# Designing a minibinder for a Geomicrobium nucleotidyl transferase domain protein

The target is a polymerase nucleotidyl transferase domain-containing protein from Geomicrobium sp. JCM 19037. The site consists of a helix near its C-terminal end and the surrounding surface, including several loops.

Target sequence: MDDQIDDYLDRLATTLQSLLKKQLTGVYLSGSLVMDDWIPTNSDVDVMCIVDRPLKDSVKLKLVDQLAEERLVPPGLGLELVFVLEDEVLKPHSLPSYEYVLTFQRDIGVKVKEEGMDEGLLMDFTICYQSGKTLIGKPIEEVFGVVPNHG

Starting binder, 68 residues: RTYKEEQIYKLGREFQEQHPEASLDEYLSVLNDAVGLRVEVQKIKDPKLNLEEFDKGMQKIREKYGVN

Predicted starting complex, target first:
Amino acid sequence: MDDQIDDYLDRLATTLQSLLKKQLTGVYLSGSLVMDDWIPTNSDVDVMCIVDRPLKDSVKLKLVDQLAEERLVPPGLGLELVFVLEDEVLKPHSLPSYEYVLTFQRDIGVKVKEEGMDEGLLMDFTICYQSGKTLIGKPIEEVFGVVPNHG
Amino acid sequence: RTYKEEQIYKLGREFQEQHPEASLDEYLSVLNDAVGLRVEVQKIKDPKLNLEEFDKGMQKIREKYGVN
Repeated sequence: MDDQIDDYLDRLATTLQSLLKKQLTGVYLSGSLVMDDWIPTNSDVDVMCIVDRPLKDSVKLKLVDQLAEERLVPPGLGLELVFVLEDEVLKPHSLPSYEYVLTFQRDIGVKVKEEGMDEGLLMDFTICYQSGKTLIGKPIEEVFGVVPNHG
Repeated sequence: RTYKEEQIYKLGREFQEQHPEASLDEYLSVLNDAVGLRVEVQKIKDPKLNLEEFDKGMQKIREKYGVN
């Protein structure tokens, strides 16, 4: 992993810990960076943040402000940051819910999604479980429950 | 979204369409097999062989779980 990317990820994780404090379960790197097919001209940084309760509106506003590209420049095409409740990732179902999605697109700006459901999240949980990297917080195997029972 | 990711999403969607009564555990087995395949083939340095092994493995997974 590139030293510049590692530095960005460390600063991102530290910022999330500072803003979320005790409600932060963990921050996990996923996507093409962990699959060795990340291309700086064509790839986002994909990060999943697990929290033990819904985000307050004041916290959402602070996230947008503190992660703005003028404060913390993401590598590649930008950052996609997805917030998911502990119970959703530990006891997944076929149409999981997310609490918030924060997308910074390089030189374009920020895009947010309020809470919703996304069938693609189950795939994202599975990718993170098998190949994800813990940036801060609990180990992946304690958080992600995408393994089949009696597997 | 990469080619391999798109193929895994396609497999998952087609499994659910063809096996609507399948349990969540069965669906998770499909996803874990496909993601695991992607992890393993990415260890192959030759890009052409990497892709060939991914496509072969995906076909075996389709056969294993009955996905046409």

The binder meets the site with its first and second helices. Every structure and change in binding described here comes from computation, not measurement. Each candidate is made from the working design, the best so far, and compared with it. Substitutions carry forward only where stated.

## Helix 1 and the near end of helix 2

Does Q16K leave the binder's affinity intact?

Prediction: Yes, affinity is intact. Binder Q16, in helix 1, only grazes target S94 and E119. Lysine forms a salt bridge with E119, while binder N32 loses its hydrogen bond to the target's V146 backbone. The changes may offset each other, or both may matter little.

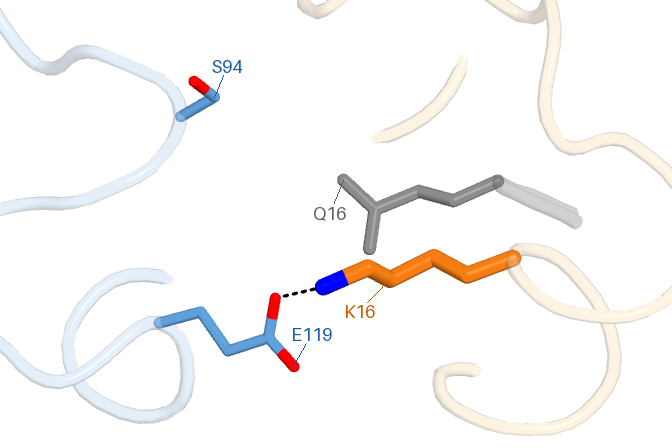
Q16K beside target S94 and E119, with the old side chain gray, the new one orange and target residues blue. Only one of the repeated predictions is pictured each time, with dashes for its possible hydrogen bonds; the text follows the consensus of the predictions, so the two can differ.

Is L28I better, worse or the same as the working design for binding the target?

Prediction: Worse. Binder L28, in helix 2, rests against target L122 and V146, whereas isoleucine only brushes them and V147. Both side chains are hydrophobic, but isoleucine branches nearer the backbone and probably fills this space less well.

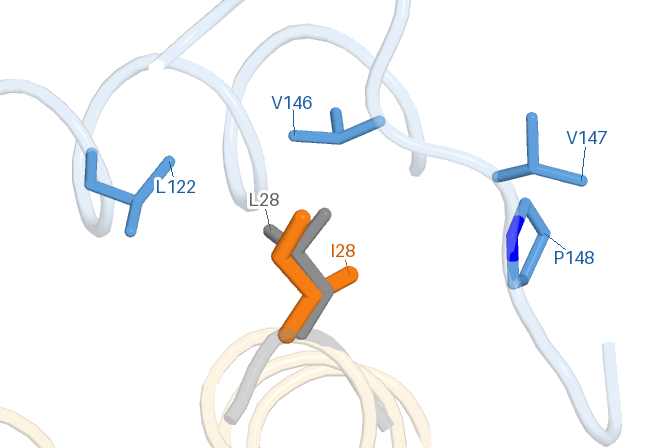
L28I with target L122, V146, V147 and P148.

Does D25F represent an improvement in binding?

Prediction: No, a large regression. Early in helix 2, binder D25 lies against target N149; phenylalanine meets P148 and H150 instead. That shift hardly explains so large a loss, though a bulky, uncharged ring may suit this partly polar loop poorly.

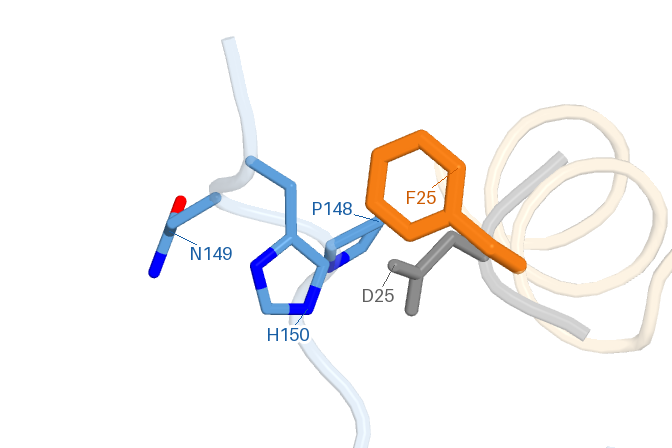
D25F with target P148, N149 and H150.

## Along helix 2, toward target Q130 and M35

Do D25S, L28W, N32Q and G36Q together leave affinity intact?

Prediction: No, affinity drops sharply. The original helix 2 residues reach target N149, L122, V146, T126 and Q130. The candidate cannot be placed reliably on the target, so its contacts are unknown, and no single substitution can be blamed.

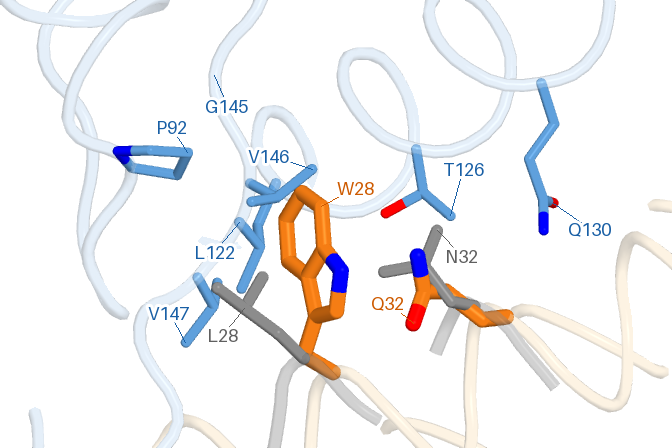
L28W and N32Q with target L122, T126, Q130 and V146.

Is G36N better, worse or the same for binding?

Prediction: Worse. Binder G36 hydrogen-bonds to target Q130 through its backbone. Asparagine loses that bond and makes only faint contact with Q130. Its side chain may hinder the close approach that glycine allows helix 2.

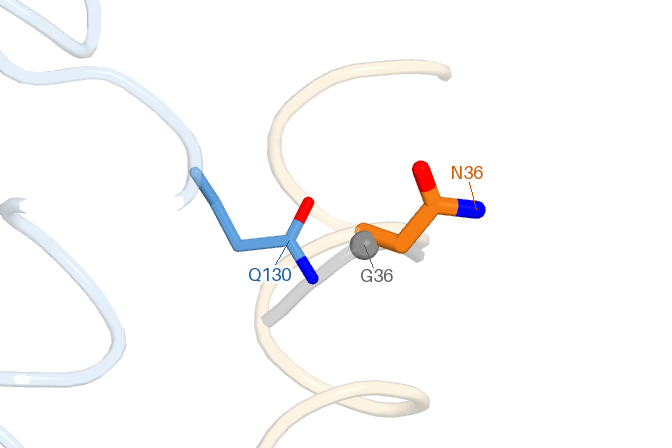
G36N with target Q130.

Does Q42V improve binding to the target?

Prediction: No; binding is neither better nor worse. At the far end of helix 2, binder Q42 hydrogen-bonds to the backbone of target M35. Valine's nonpolar side chain cannot, and only skims M35 and D37, suggesting that this bond is dispensable.

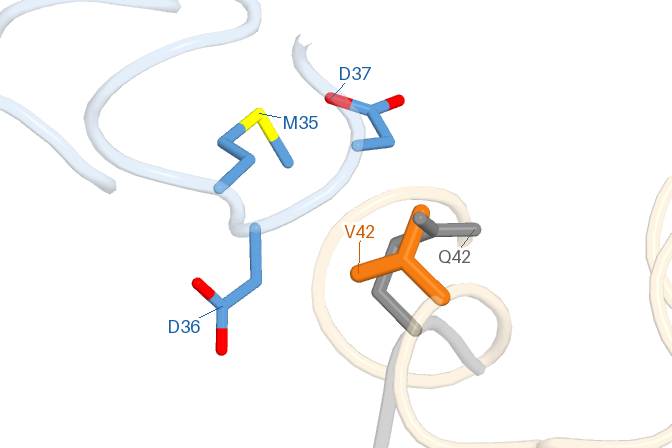
Q42V with target M35, D36 and D37.

Does N32S preserve the binder's affinity?

Prediction: No, affinity drops. Midway along helix 2, binder N32 sits against target T126 and hydrogen-bonds to Q130 and the V146 backbone. Serine retains only the bond from its own backbone to Q130. It is probably too short to bridge the target's helix and loop.

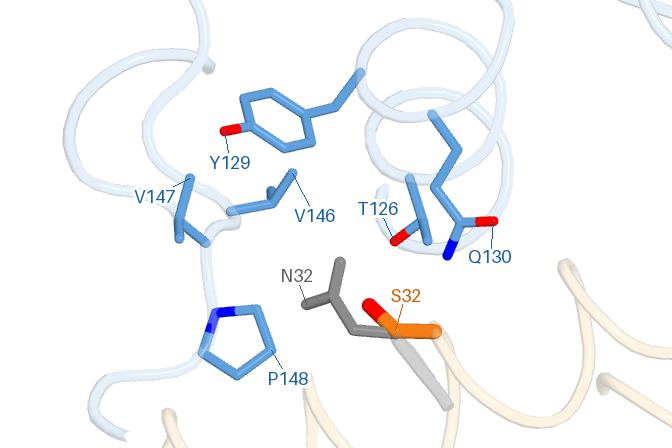
N32S with target T126, Q130 and V146.

Does G36P bind better than, worse than or the same as the working design?

Prediction: Far worse. Glycine's backbone bonds to target Q130, but with proline no dependable bound arrangement emerges. Proline lacks the amide hydrogen that a helix needs and may distort helix 2 where it crosses the site.

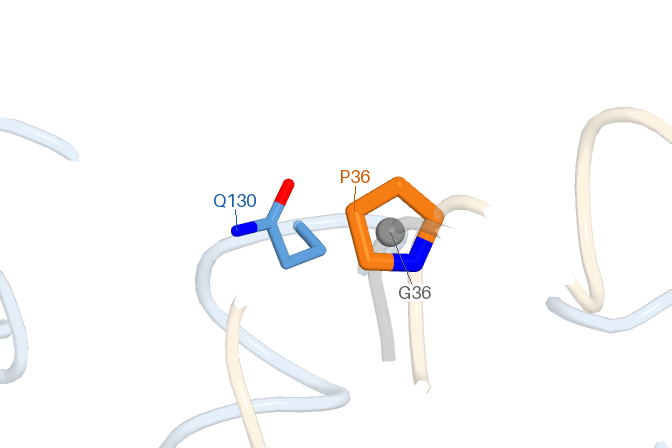
G36P with target Q130.

Does R38Y represent an improvement in binding?

Prediction: Yes, an improvement. Binder R38, in helix 2, leans on target M35 and forms a salt bridge with D37. Tyrosine lies against both and hydrogen-bonds to D37. Its ring plausibly covers this patch better while its hydroxyl still offers the carboxylate a partner. R38Y joins the working design.

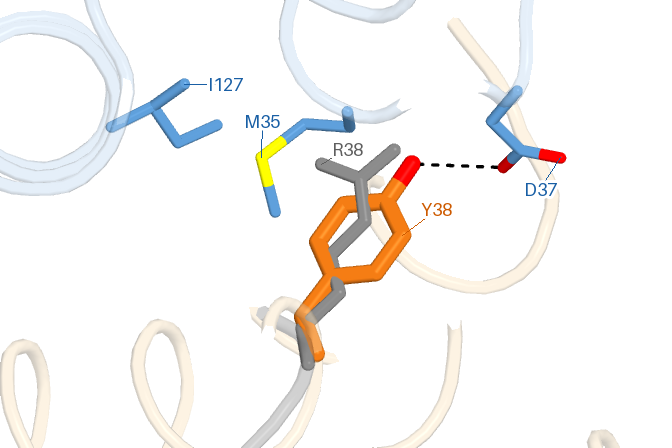
R38Y with target M35, D37 and I127.

## Both helices and the target's C-terminal loop

Do I8L, Q16R, S29F and N32H together leave affinity unchanged?

Prediction: No, affinity actually increases greatly. In helix 1, binder L8 keeps isoleucine's contact with target M123. Where glutamine only grazed target S94, R16 rests against it, hydrogen-bonds to its backbone and forms a salt bridge with target E119.

In helix 2, F29 turns serine's faint contact with target P148 into packing, as aromatic rings often do with proline. Binder H32 keeps the hydrogen bonds to target Q130 and V146 and the contact with T126, and exchanges N149 for Y129 and P148. Elsewhere, binder E5 engages target S32, while binder L28 loses target L122. The gain belongs to the substitutions as a group, and all four carry forward.

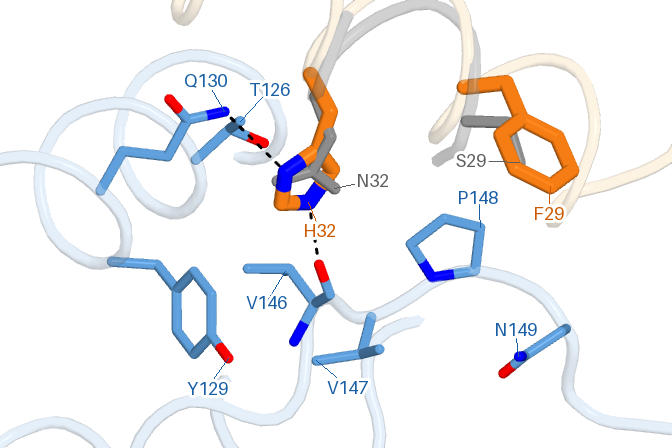
N32H and S29F with target T126, Y129, Q130, V146 and P148.

Is the candidate with E5R, L24Y, L28M and L31F better, worse or the same for binding?

Prediction: The same. Binder E5, in helix 1, sits near the like-charged target D46. Arginine forms salt bridges with D46 and D124 but gives up the hydrogen bond to target S32. In helix 2, Y24 firms up light contacts with target P92 and H93, M28 trades target P148 for L122, and F31 keeps leucine's partners. Binder R16 loses its salt bridge, so gains and losses may cancel.

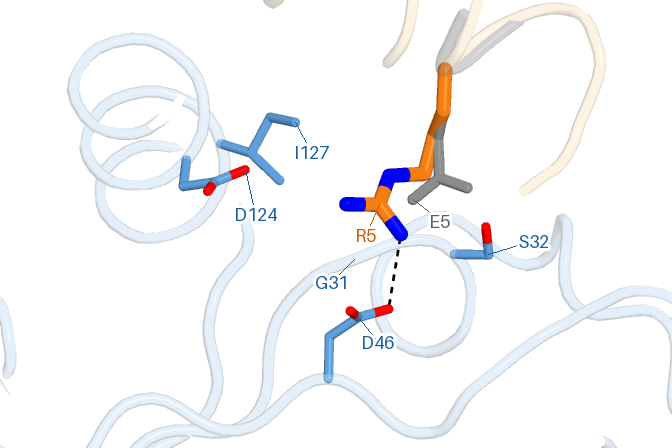
E5R with target G31, S32, D46 and D124.

Does L28W alone improve binding?

Prediction: No, a regression. Tryptophan keeps leucine's contacts with target V146 and P148 and adds P92, L122 and V147. However, binder D25 and H32 lose their hydrogen bonds to the target loop's backbone. The large ring may crowd that loop, so touching more residues need not mean fitting better.

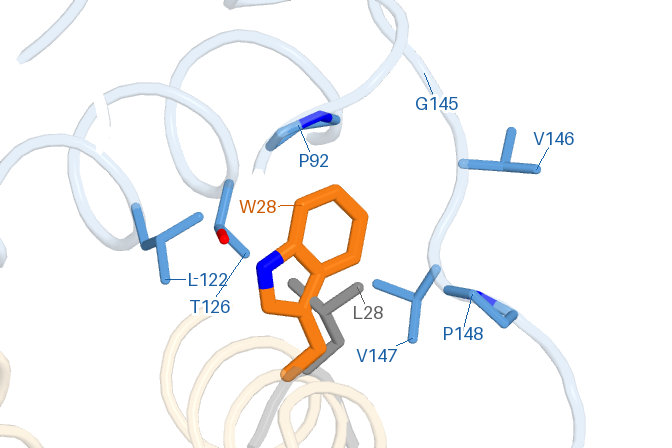
L28W with target P92, L122, V146, V147 and P148.

Do G12A, F29S, H32N and G36S together leave affinity intact?

Prediction: Yes, affinity is intact. In helix 1, A12 brushes target M123, where glycine had no steady partner. Binder S29 gives up target P148, and N32 loses target Y129 and the V146 bond but holds T126, Q130 and P148. Binder S36 replaces glycine's backbone bond to Q130 with a side-chain bond. Either restoring the starting residues at 29 and 32 costs little, or the other substitutions compensate.

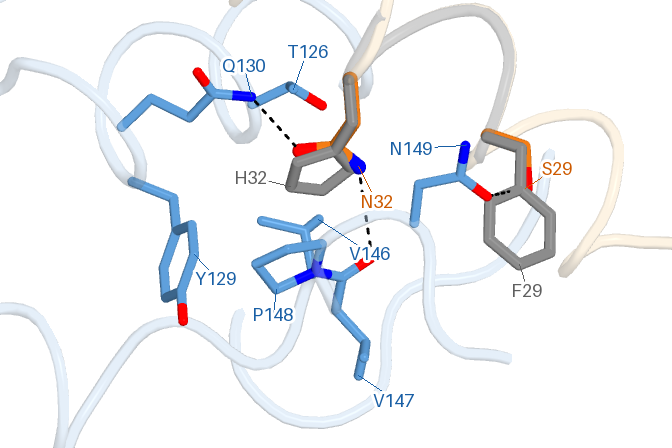
H32N and F29S with target T126, Y129, Q130, P148 and N149.

## The binder's N-terminus and the face of helix 2

Is R1K better, worse or the same for binding?

Prediction: The same. At the binder's N-terminus, arginine and lysine alike only skim target N42. The positive charge stays, and neither side chain appears to contribute much.

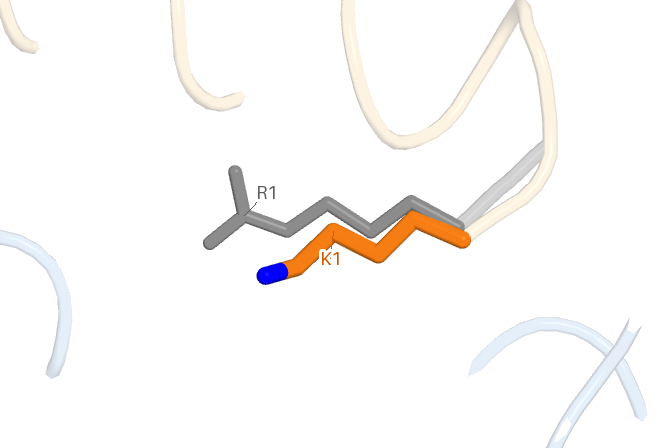
R1K, with no target residue near enough to be drawn.

Does D25E represent an improvement in binding?

Prediction: No; binding is neither better nor worse. Glutamate keeps aspartate's contacts with target P148 and N149 but loses the hydrogen bond to the N149 backbone. Taken with D25F, this suggests that acidic or polar character matters more here than that bond.

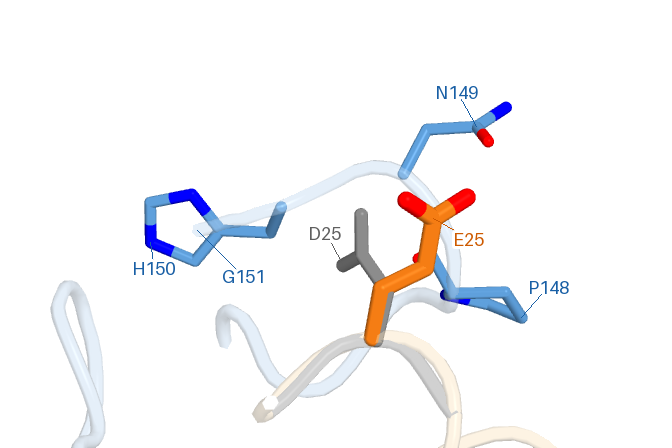
D25E with target P148, N149 and H150.

Do R1D, E5P, H32A and V35E together preserve affinity?

Prediction: No, affinity falls steeply. In the working design, R1 grazes target N42, E5 bonds to target S32, H32 bridges the target's helix and loop, and V35 nestles against target T126, I127 and Q130. The candidate has no trustworthy placement. A buried charge at 35, a shortened side chain at 32 and proline in helix 1 are all plausible causes, but none is isolated.

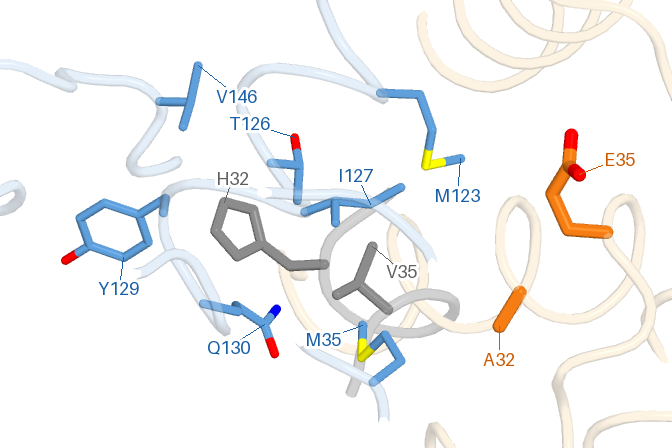
H32A and V35E, laid onto the working design's pose, with target T126, I127, Y129 and Q130.

Is the candidate with T2F, A34V, Q42K and K45G better, worse or the same for binding?

Prediction: Worse. In the binder's opening loop, F2 loses threonine's hydrogen bond to target D37 while spreading onto W38, I39 and N42. In helix 2, V34 gains contact with target M123, and K42 loses glutamine's bonds to the target's M35 and D36 backbone. Binder loop position 45 has no steady partner either way. Binder E5 and V39 also lose target S32 and M35, respectively, so the added packing may not repay the disruption nearby.

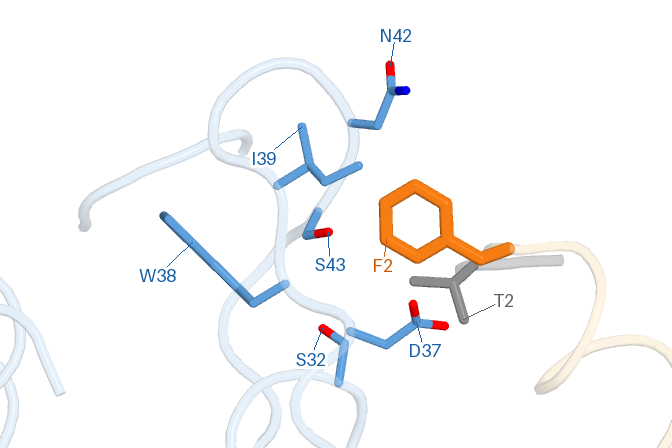
T2F with target D37, W38, I39 and N42.

Do E5D, D25N, L28W and F29N together improve binding?

Prediction: No, a large regression. The shorter binder D5 loses the hydrogen bond to target S32, and N25 keeps target P148 but loses N149. Binder W28 trades target V146 for P92, L122 and V147, while N29 shifts from target P148 to H150. Binder H32 loses its V146 bond and P148 contact. L28W is predicted to weaken binding alone and probably contributes, but the other effects cannot be separated.

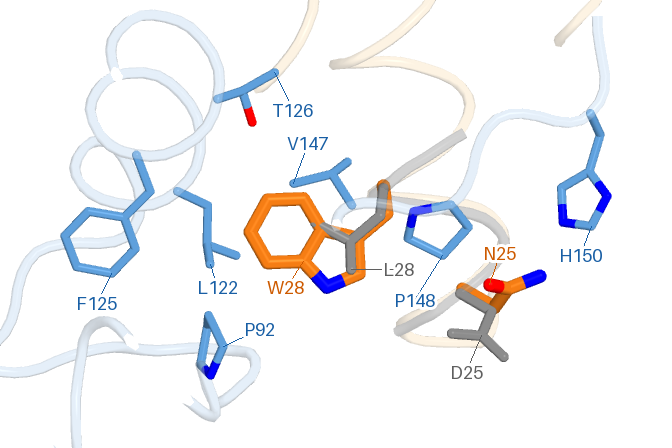
L28W and D25N with target P92, L122, V147, P148 and H150.

## The whole interface

The best design carries R38Y together with I8L, Q16R, S29F and N32H. It is predicted to bind far better than the starting binder, and its interface is modelled with confidence.

Final sequence: RTYKEEQLYKLGREFREQHPEASLDEYLFVLHDAVGLYVEVQKIKDPKLNLEEFDKGMQKIREKYGVN

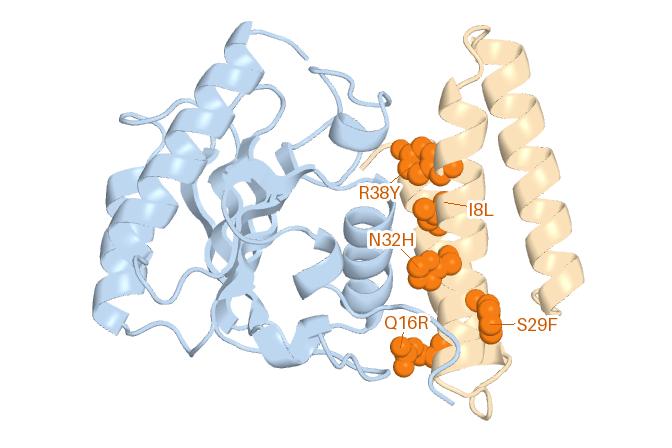
The final complex, with the target pale blue, the binder pale orange and side chains that differ from the start as orange spheres.

The predictions favor a hydrophobic binder face, formed by L8, Y9, Y27, L31 and V35, across the target helix around L122, M123 and I127. Y9 also hydrogen-bonds to target D124. Binder position 32 suits histidine or asparagine, polar side chains able to reach target T126 and Q130. Position 36 suits glycine, with serine tolerated in one combination.

Beside the target's C-terminal loop, the predictions favor an acidic residue at binder position 25 and leucine at 28, where methionine is tolerated in combination. Over target M35 and D37, they favor tyrosine at binder position 38, the only gain traced to a single substitution. Binder R16 and F29 add contacts with target E119 and P148, respectively, though their individual worth is uncertain.

The predictions argue against phenylalanine at binder position 25, isoleucine or tryptophan at 28, serine at 32, and asparagine or proline at 36. A charge at 35 is also suspect, though tried only in combination. Extra bulk or an added salt bridge is not enough to raise predicted affinity, so judge each substitution by its effect on neighboring contacts as well as its own.